The target is large ribosomal subunit protein uL1 from the TACK group.

Target sequence: MSFPSNVFKKAVEEAKRRSKKRGFLQSIEFIAKIRDIDFKSPENRINRTIALPNPPKNRRNKICVIASGDLALKAKKIGVDLVIGKEELEELAANRKKAKKISKEYDFFLAQTDLMPLIGRILGRYLGPKGKMPIPITLGSDISGIIERLRKSIRVRIRNQPQLMCRVGDEQQSDKEIVENIETIVEALGNKIKFPQNYEKMYIKLTMGPPIRINIGEKK

Starting nanobody, numbered sequentially along the chain: EVQLVESGGGLVQPGGSLRLSCAASGFNDDDFLMSWVRQAPGKGLEWVATIMPEFGLTYYVDSVKGRFTISRDNAKKSLYLQMNSLRAEDTAVYYCARGFRDDFSFFSQGPFDHRGQGTLVTVSS

Folding the sequences together gives this model.
Amino acid sequence: MSFPSNVFKKAVEEAKRRSKKRGFLQSIEFIAKIRDIDFKSPENRINRTIALPNPPKNRRNKICVIASGDLALKAKKIGVDLVIGKEELEELAANRKKAKKISKEYDFFLAQTDLMPLIGRILGRYLGPKGKMPIPITLGSDISGIIERLRKSIRVRIRNQPQLMCRVGDEQQSDKEIVENIETIVEALGNKIKFPQNYEKMYIKLTMGPPIRINIGEKK
Amino acid sequence: EVQLVESGGGLVQPGGSLRLSCAASGFNDDDFLMSWVRQAPGKGLEWVATIMPEFGLTYYVDSVKGRFTISRDNAKKSLYLQMNSLRAEDTAVYYCARGFRDDFSFFSQGPFDHRGQGTLVTVSS
């Protein structure tokens, strides 16, 4: 049976209809409870970065590059959201409030490879638990291409609780665009999480709206 | 059960080439970093190369850059290390190693959660 796009589209439509207008553009979240997989086993854990065909536009992913010398200059030329040099990184060791703020504010991190041990010591306590440890880069890396893909991407992470929660759009996007994002996520996870067999319960919700249950229906 | 089995080691002259293979089973390699590490006689483990599951990103210790190439074949669940322009200092037992996708401790010579039995590479004139 193919992906049931119409069922998902109806759920997205309902989630939008039941949400009140706000002073900001709300995100749309896909939430799923996963059955029959033991995520306590390391072999089953998921931590993936998935590029969406229709990335949300209500909030741009923020990218921080930690680098010095020519790599820092290249990152600045590309126009990332923050570039932290080695001296600034070392200063963060004594400024835990700022380190914590950066770890929360930026969605993805890239870092010069030889700075990775220092980053682990200084920022690891803030980045590690969030799954935000930097992607290592060199001058030879396709930094522009990586950044472009990260701008379109979401992080899907499942560790202890058998639950998937990810941002799949905003309320101004068409229902079709949002469903395409969800299908992309389901397909990307398909080698570990089988659709629909491993999906016990599924929901769509806006940030401030009620969750809407997605019912695929019983087998025919 | 996780299994990592290395092969392809041997004796080679300086300037020569070898291709190491690692057969991986018991896990989905899309969620893990795969690395080569080596241990020279009488020395500790040294990280050599890593390949990420996405972006096509590869990483090498400075001493092997331009000479070694890490690659993988997801269909065969195999990891490779093409070693060219071999030097005497490349003599070591080479291990295939697994780490979590967001664990970059390999730059710090940190532990991996699984490692194979190793394959010996000897570079001698």

All structures and binding effects here come from computation, not from experiments.

The first variant made R101->K, F104->L and P111->Y in the binder's CDR3. R101 had hydrogen-bonded to the target's N47 backbone and touched its R48, F104 had rested on target M116 and M133, and P111 had no steady partner. Predicted binding improved, making this the working design. K101 kept the backbone bond, L104 added target P134, and Y111 made no lasting contact. Leucine may fit the methionine patch better, though no mutation was tested alone.

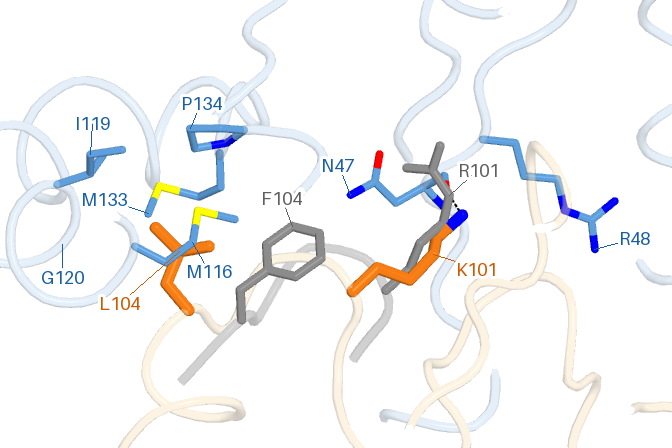
F104->L and R101->K near target N47, M116 and M133, with old side chains gray, new ones orange and target residues blue. Only one of the repeated predictions is pictured each time, with dashes for its possible hydrogen bonds; a bond that most other predictions lack is treated as absent in the text.

Next came D30->S, E54->F and S108->R. D30 in CDR1 had hydrogen-bonded to target N191, E54 in CDR2 to the target's T49 backbone, and S108 had touched target P117. The variant was predicted to bind far worse. It could not be placed reliably, so blaming the lost polar groups is only an inference.

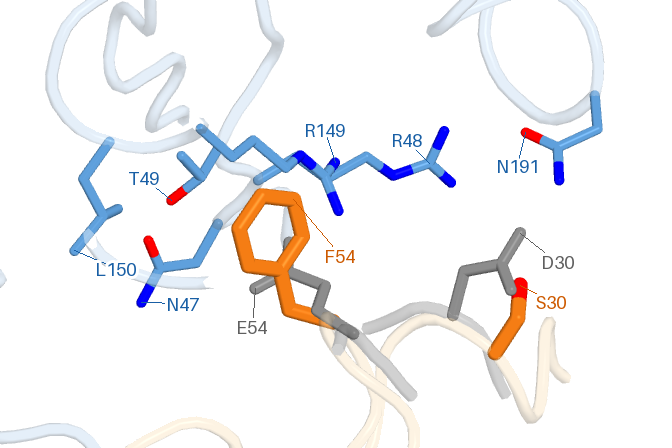
E54->F and D30->S overlaid on the earlier pose, near target T49 and N191.

D30->Y, E54->D and F55->D altered the same two acids, plus the CDR2 ring lying against target I135, I146, R149 and L150. Predicted binding fell sharply, leaving no trustworthy pose. A charged aspartate probably suits that largely hydrophobic patch poorly.

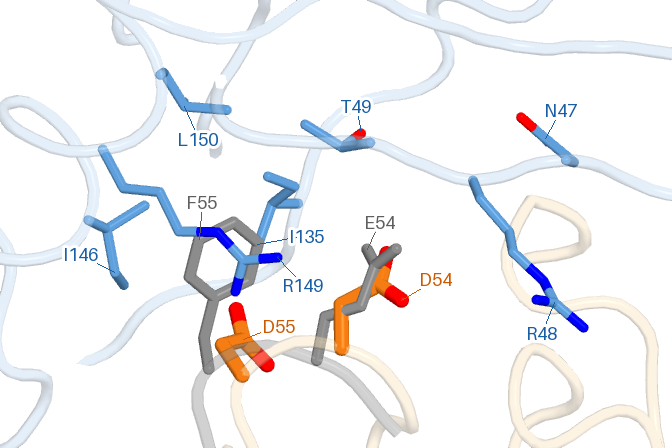
F55->D and E54->D overlaid on the earlier pose, near target T49, I135 and I146.

In CDR3, R98->N, K101->D and L104->I replaced residues that had, respectively, grazed target P42 and E43, bonded to the target's N47 backbone, and covered its methionine patch. These mutations were expected to reduce affinity greatly, and no clear binding mode emerged. One possible cause is that aspartate cannot donate a side-chain hydrogen bond as lysine can.

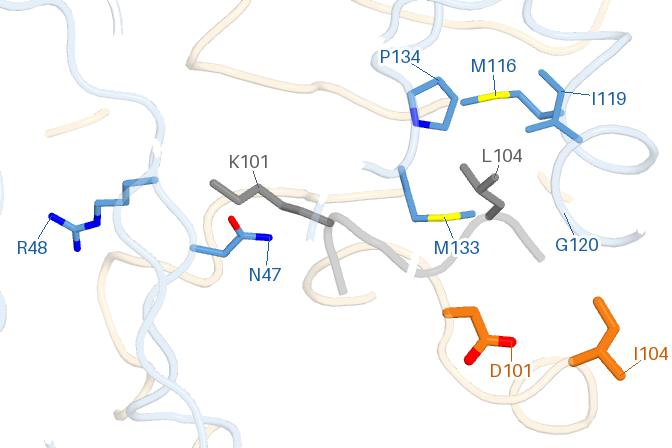
K101->D and L104->I overlaid on the earlier pose, near target N47, M116 and M133.

Another variant combined E54->L, L57->W and K101->H, at positions that had contacted target T49, I146 and N47, respectively. It was predicted to bind much worse. Its placement was uncertain, but lost hydrogen bonds or crowding by tryptophan could be responsible.

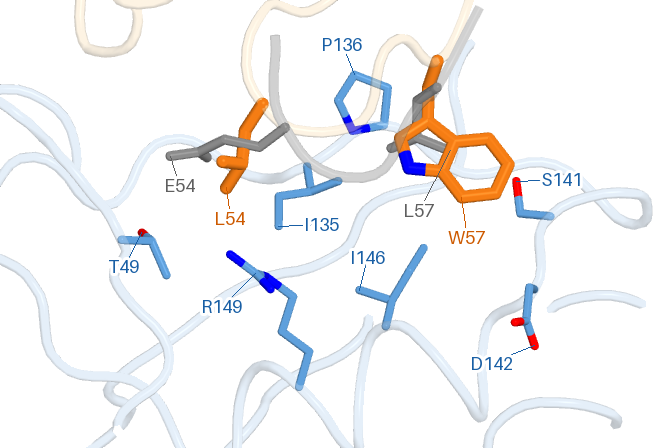
L57->W and E54->L beside target T49, I135 and I146.

L33->Y, M52->Q and F107->W changed one residue in each CDR. L33 had lacked a steady contact, while M52 and F107 had both leaned on target P136. This variant was predicted to bind better and became the working design. Y33 now met target P136, Q52 touched target I135, and W107 spanned target M116, M133 and P136. Binder L104 also reached target G124. Aromatic rings stack well against proline, so fuller coverage of this surface may explain the gain.

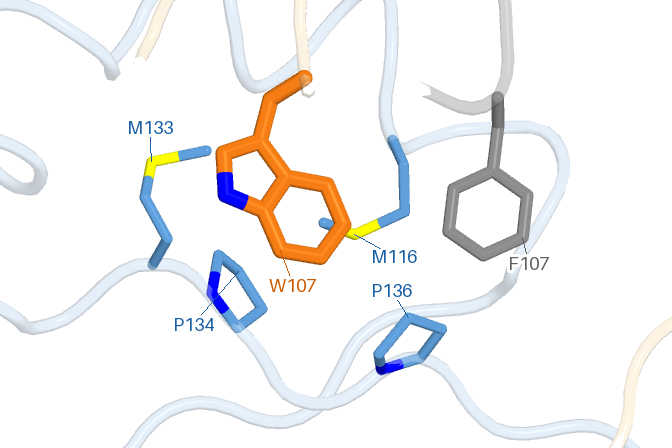
F107->W near target M116, M133 and P136, with the old binder overlaid on the new pose.

K101->R, D102->E and L104->F followed. K101 and D102 had both bonded to target N47, D102 had also formed a salt bridge with target R157, and L104 had touched target G124 and M133. Predicted binding was reduced. E102 kept its partners, but R101 switched to the target's R45 backbone and approached its K192, while F104 shifted to target M116. Binder V2 and F27 lost target E43, and D30 lost its bond to target N191. Charge repulsion and these losses plausibly contributed.

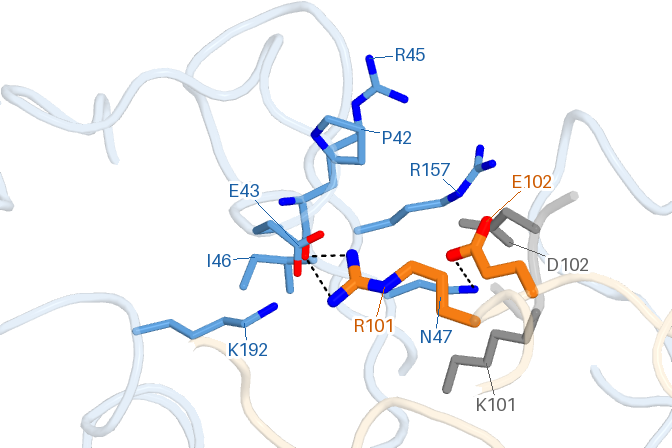
D102->E and K101->R among target R45, N47, R157 and K192.

The next variant carried F55->W, F100->V, K101->G and D102->W. F55 had occupied the target's I146 patch, F100 had touched target R45, and K101 and D102 had held target N47, with D102 also pairing with target R157. Expected affinity dropped steeply. In a shifted pose, W55 retained its patch, but V100 and G101 had no steady partners, and W102 traded its polar contacts for target M133. The CDR3 mutations therefore seem the likelier cause.

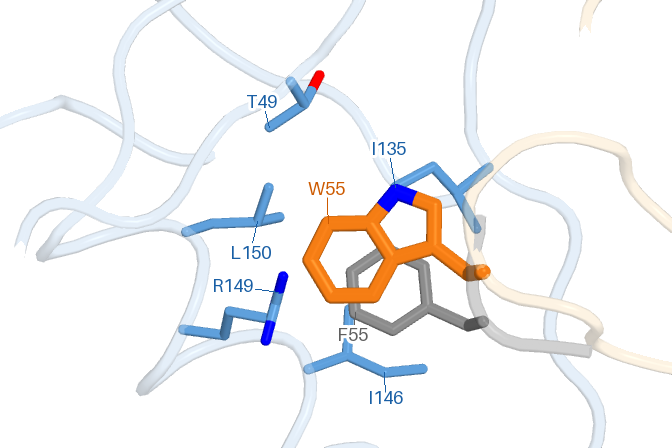
F55->W against target T49, I135, I146, R149 and L150.

D29->I, D30->E, F100->R and S105->R were then tried together. D30 had bonded to target N191 and F100 had lain against target R45, while the other two had no stable contacts. Predicted binding improved, and this became the working design. E30 kept the bond, I29 and R105 remained unengaged, and R100 touched target P42 while sitting near the target's like-charged R45. Binder E54 even lost its bonds to target T49. The contacts do not explain this gain.

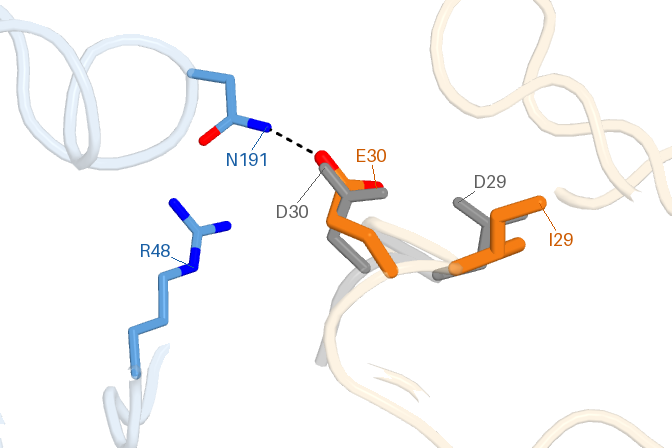
D30->E and D29->I near target R48 and N191.

With E30->D, F32->Y and L104->W, the outgoing residues had bonded to target N191, brushed target P42 and E43, and touched target G124, respectively. The variant was predicted to bind worse. W104 reached target M116, G120 and M133, and Y32 stayed marginal. However, D30 lost the bond, and binder V2 and F27 left target E43. Those losses may have outweighed the larger ring's contacts.

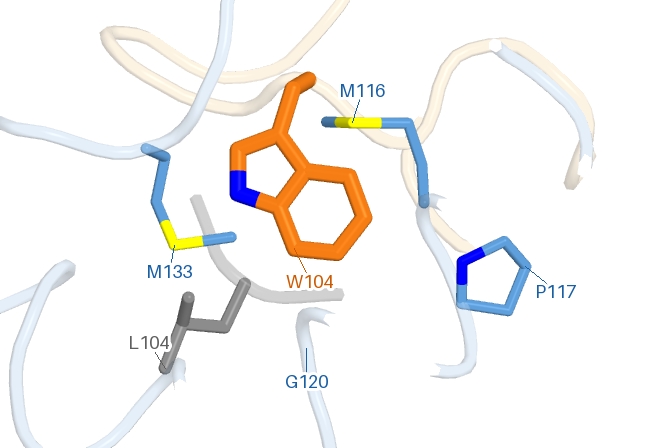
L104->W near target M116, G120 and M133, with the old binder overlaid on the new pose.

E30->I, Q52->G and L104->F replaced the partners of target N191, I135 and G124. A large loss of affinity was predicted. I30 lacked the hydrogen bond, G52 had no steady contact, and F104 settled on target P117, G120 and M133, while binder W107 lost that methionine. Removing two contacts probably hurt, and the two rings may have competed for space.

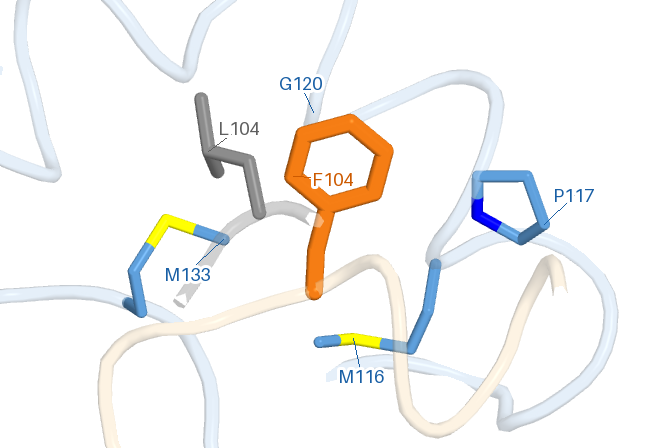
L104->F near target P117, G120 and M133, with the old binder overlaid on the new pose.

Then came E54->N, D102->R and W107->R. In the working design the two acids made only glancing contact, whereas W107 covered target M116, M133 and P136. Predicted binding was greatly reduced, with no dependable pose. Arginine is probably a poor substitute on that nonpolar surface, and at binder position 102 it may have repelled nearby target arginines.

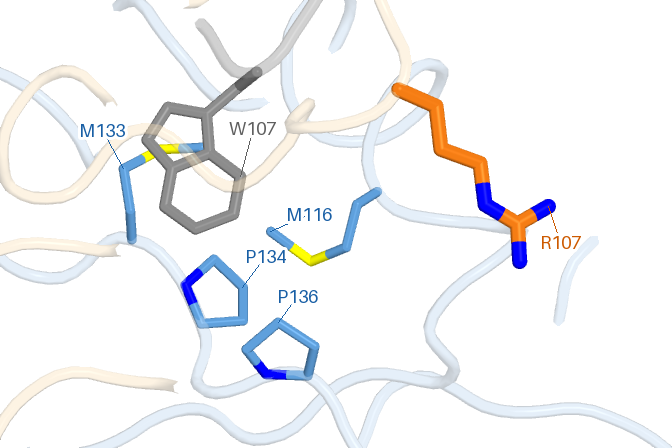
W107->R overlaid on the earlier pose, near target M116, M133 and P136.

F27->I, D31->L and F55->I altered a contact with target E43, salt bridges to target R48 and K192, and the ring on the target's I146 patch. The combination was expected to weaken binding severely. No convincing complex was modelled, but leucine cannot form salt bridges, and isoleucine may cover the patch less fully.

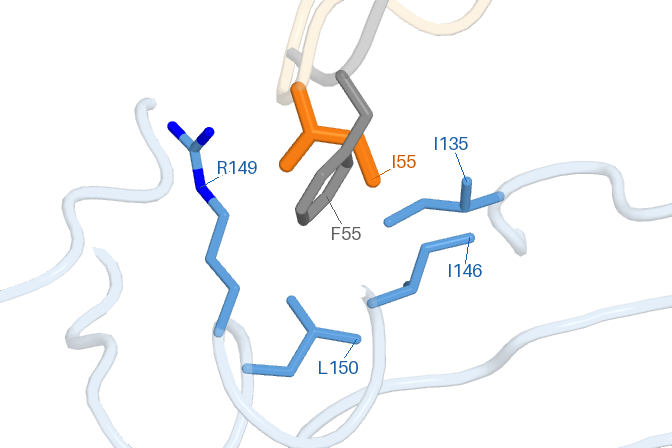
F55->I beside target I135, I146, R149 and L150.

N28->T was combined with two reversions, R100->F and W107->F. N28 had skimmed target R48, N191 and K192, R100 had touched target P42, and W107 had spanned the target's methionine patch and P136. Predicted binding was essentially unchanged, so the working design stayed. T28 remained peripheral, F100 kept target P42 without the like-charge pairing, and F107 held both methionines. Unless effects cancelled, neither R100 nor W107 was essential to the earlier gains.

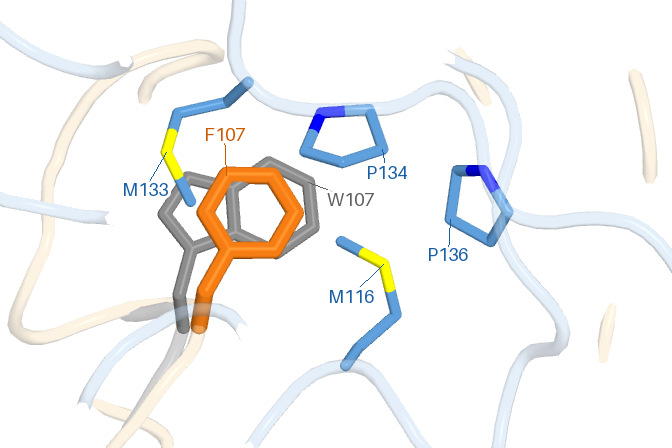
W107->F beside target M116, M133 and P136.

In CDR1, F27->R, E30->D and F32->Y replaced a ring resting on target E43, the partner of target N191, and a ring grazing target P42 and E43. This variant was predicted to bind worse. R27 kept its contact and bonded to target N44, D30 held its bond, and Y32 contributed little, but binder V2 lost target E43. The contacts give no clear explanation, although both variants pairing E30->D with F32->Y fared worse.

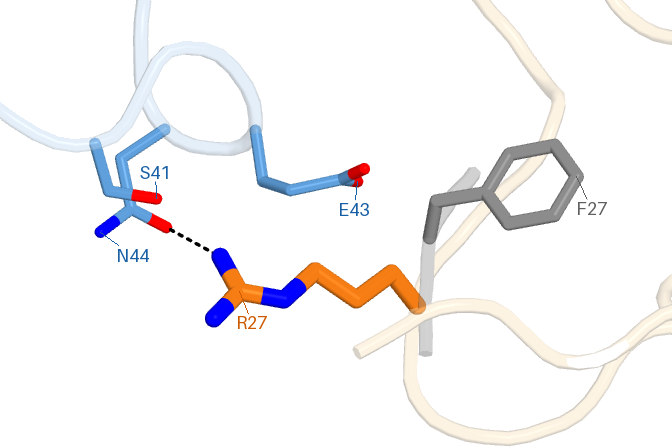
F27->R near target S41, E43 and N44.

The best design overall carried D29->I, D30->E, L33->Y, M52->Q, F100->R, R101->K, F104->L, S105->R, F107->W and P111->Y. It was predicted to bind far better than the start, with a confidently modelled interface.

Final sequence: EVQLVESGGGLVQPGGSLRLSCAASGFNIEDFYMSWVRQAPGKGLEWVATIQPEFGLTYYVDSVKGRFTISRDNAKKSLYLQMNSLRAEDTAVYYCARGRKDDLRFWSQGYFDHRGQGTLVTVSS

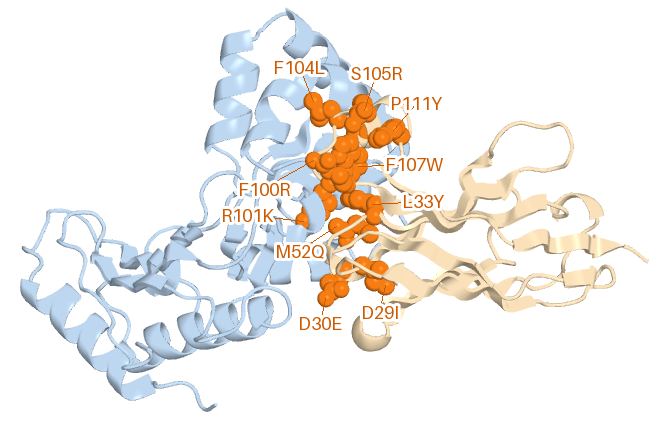
The final complex, with the target pale blue, the binder pale orange and side chains that differ from the start as orange spheres.

On this target, the predictions favored hydrophobic coverage flanked by polar anchors, though mutations always came in groups and individual roles remain inferred. Coverage came from binder F55 and L57 around target I146, Q52 on target I135, Y33 and Y59 on target P136, and tryptophan or phenylalanine at binder 107 over the methionines, with leucine preferred at 104. The anchors were binder D31 with target R48 and K192, E30 with target N191, K101 with the target's N47 backbone, and R98 with target E43, supported by binder V2 and F27. The predictions disfavored variants that put charge at binder 55 or 107, placed a ring at 104, or stripped polar groups from 30, 31 or 101.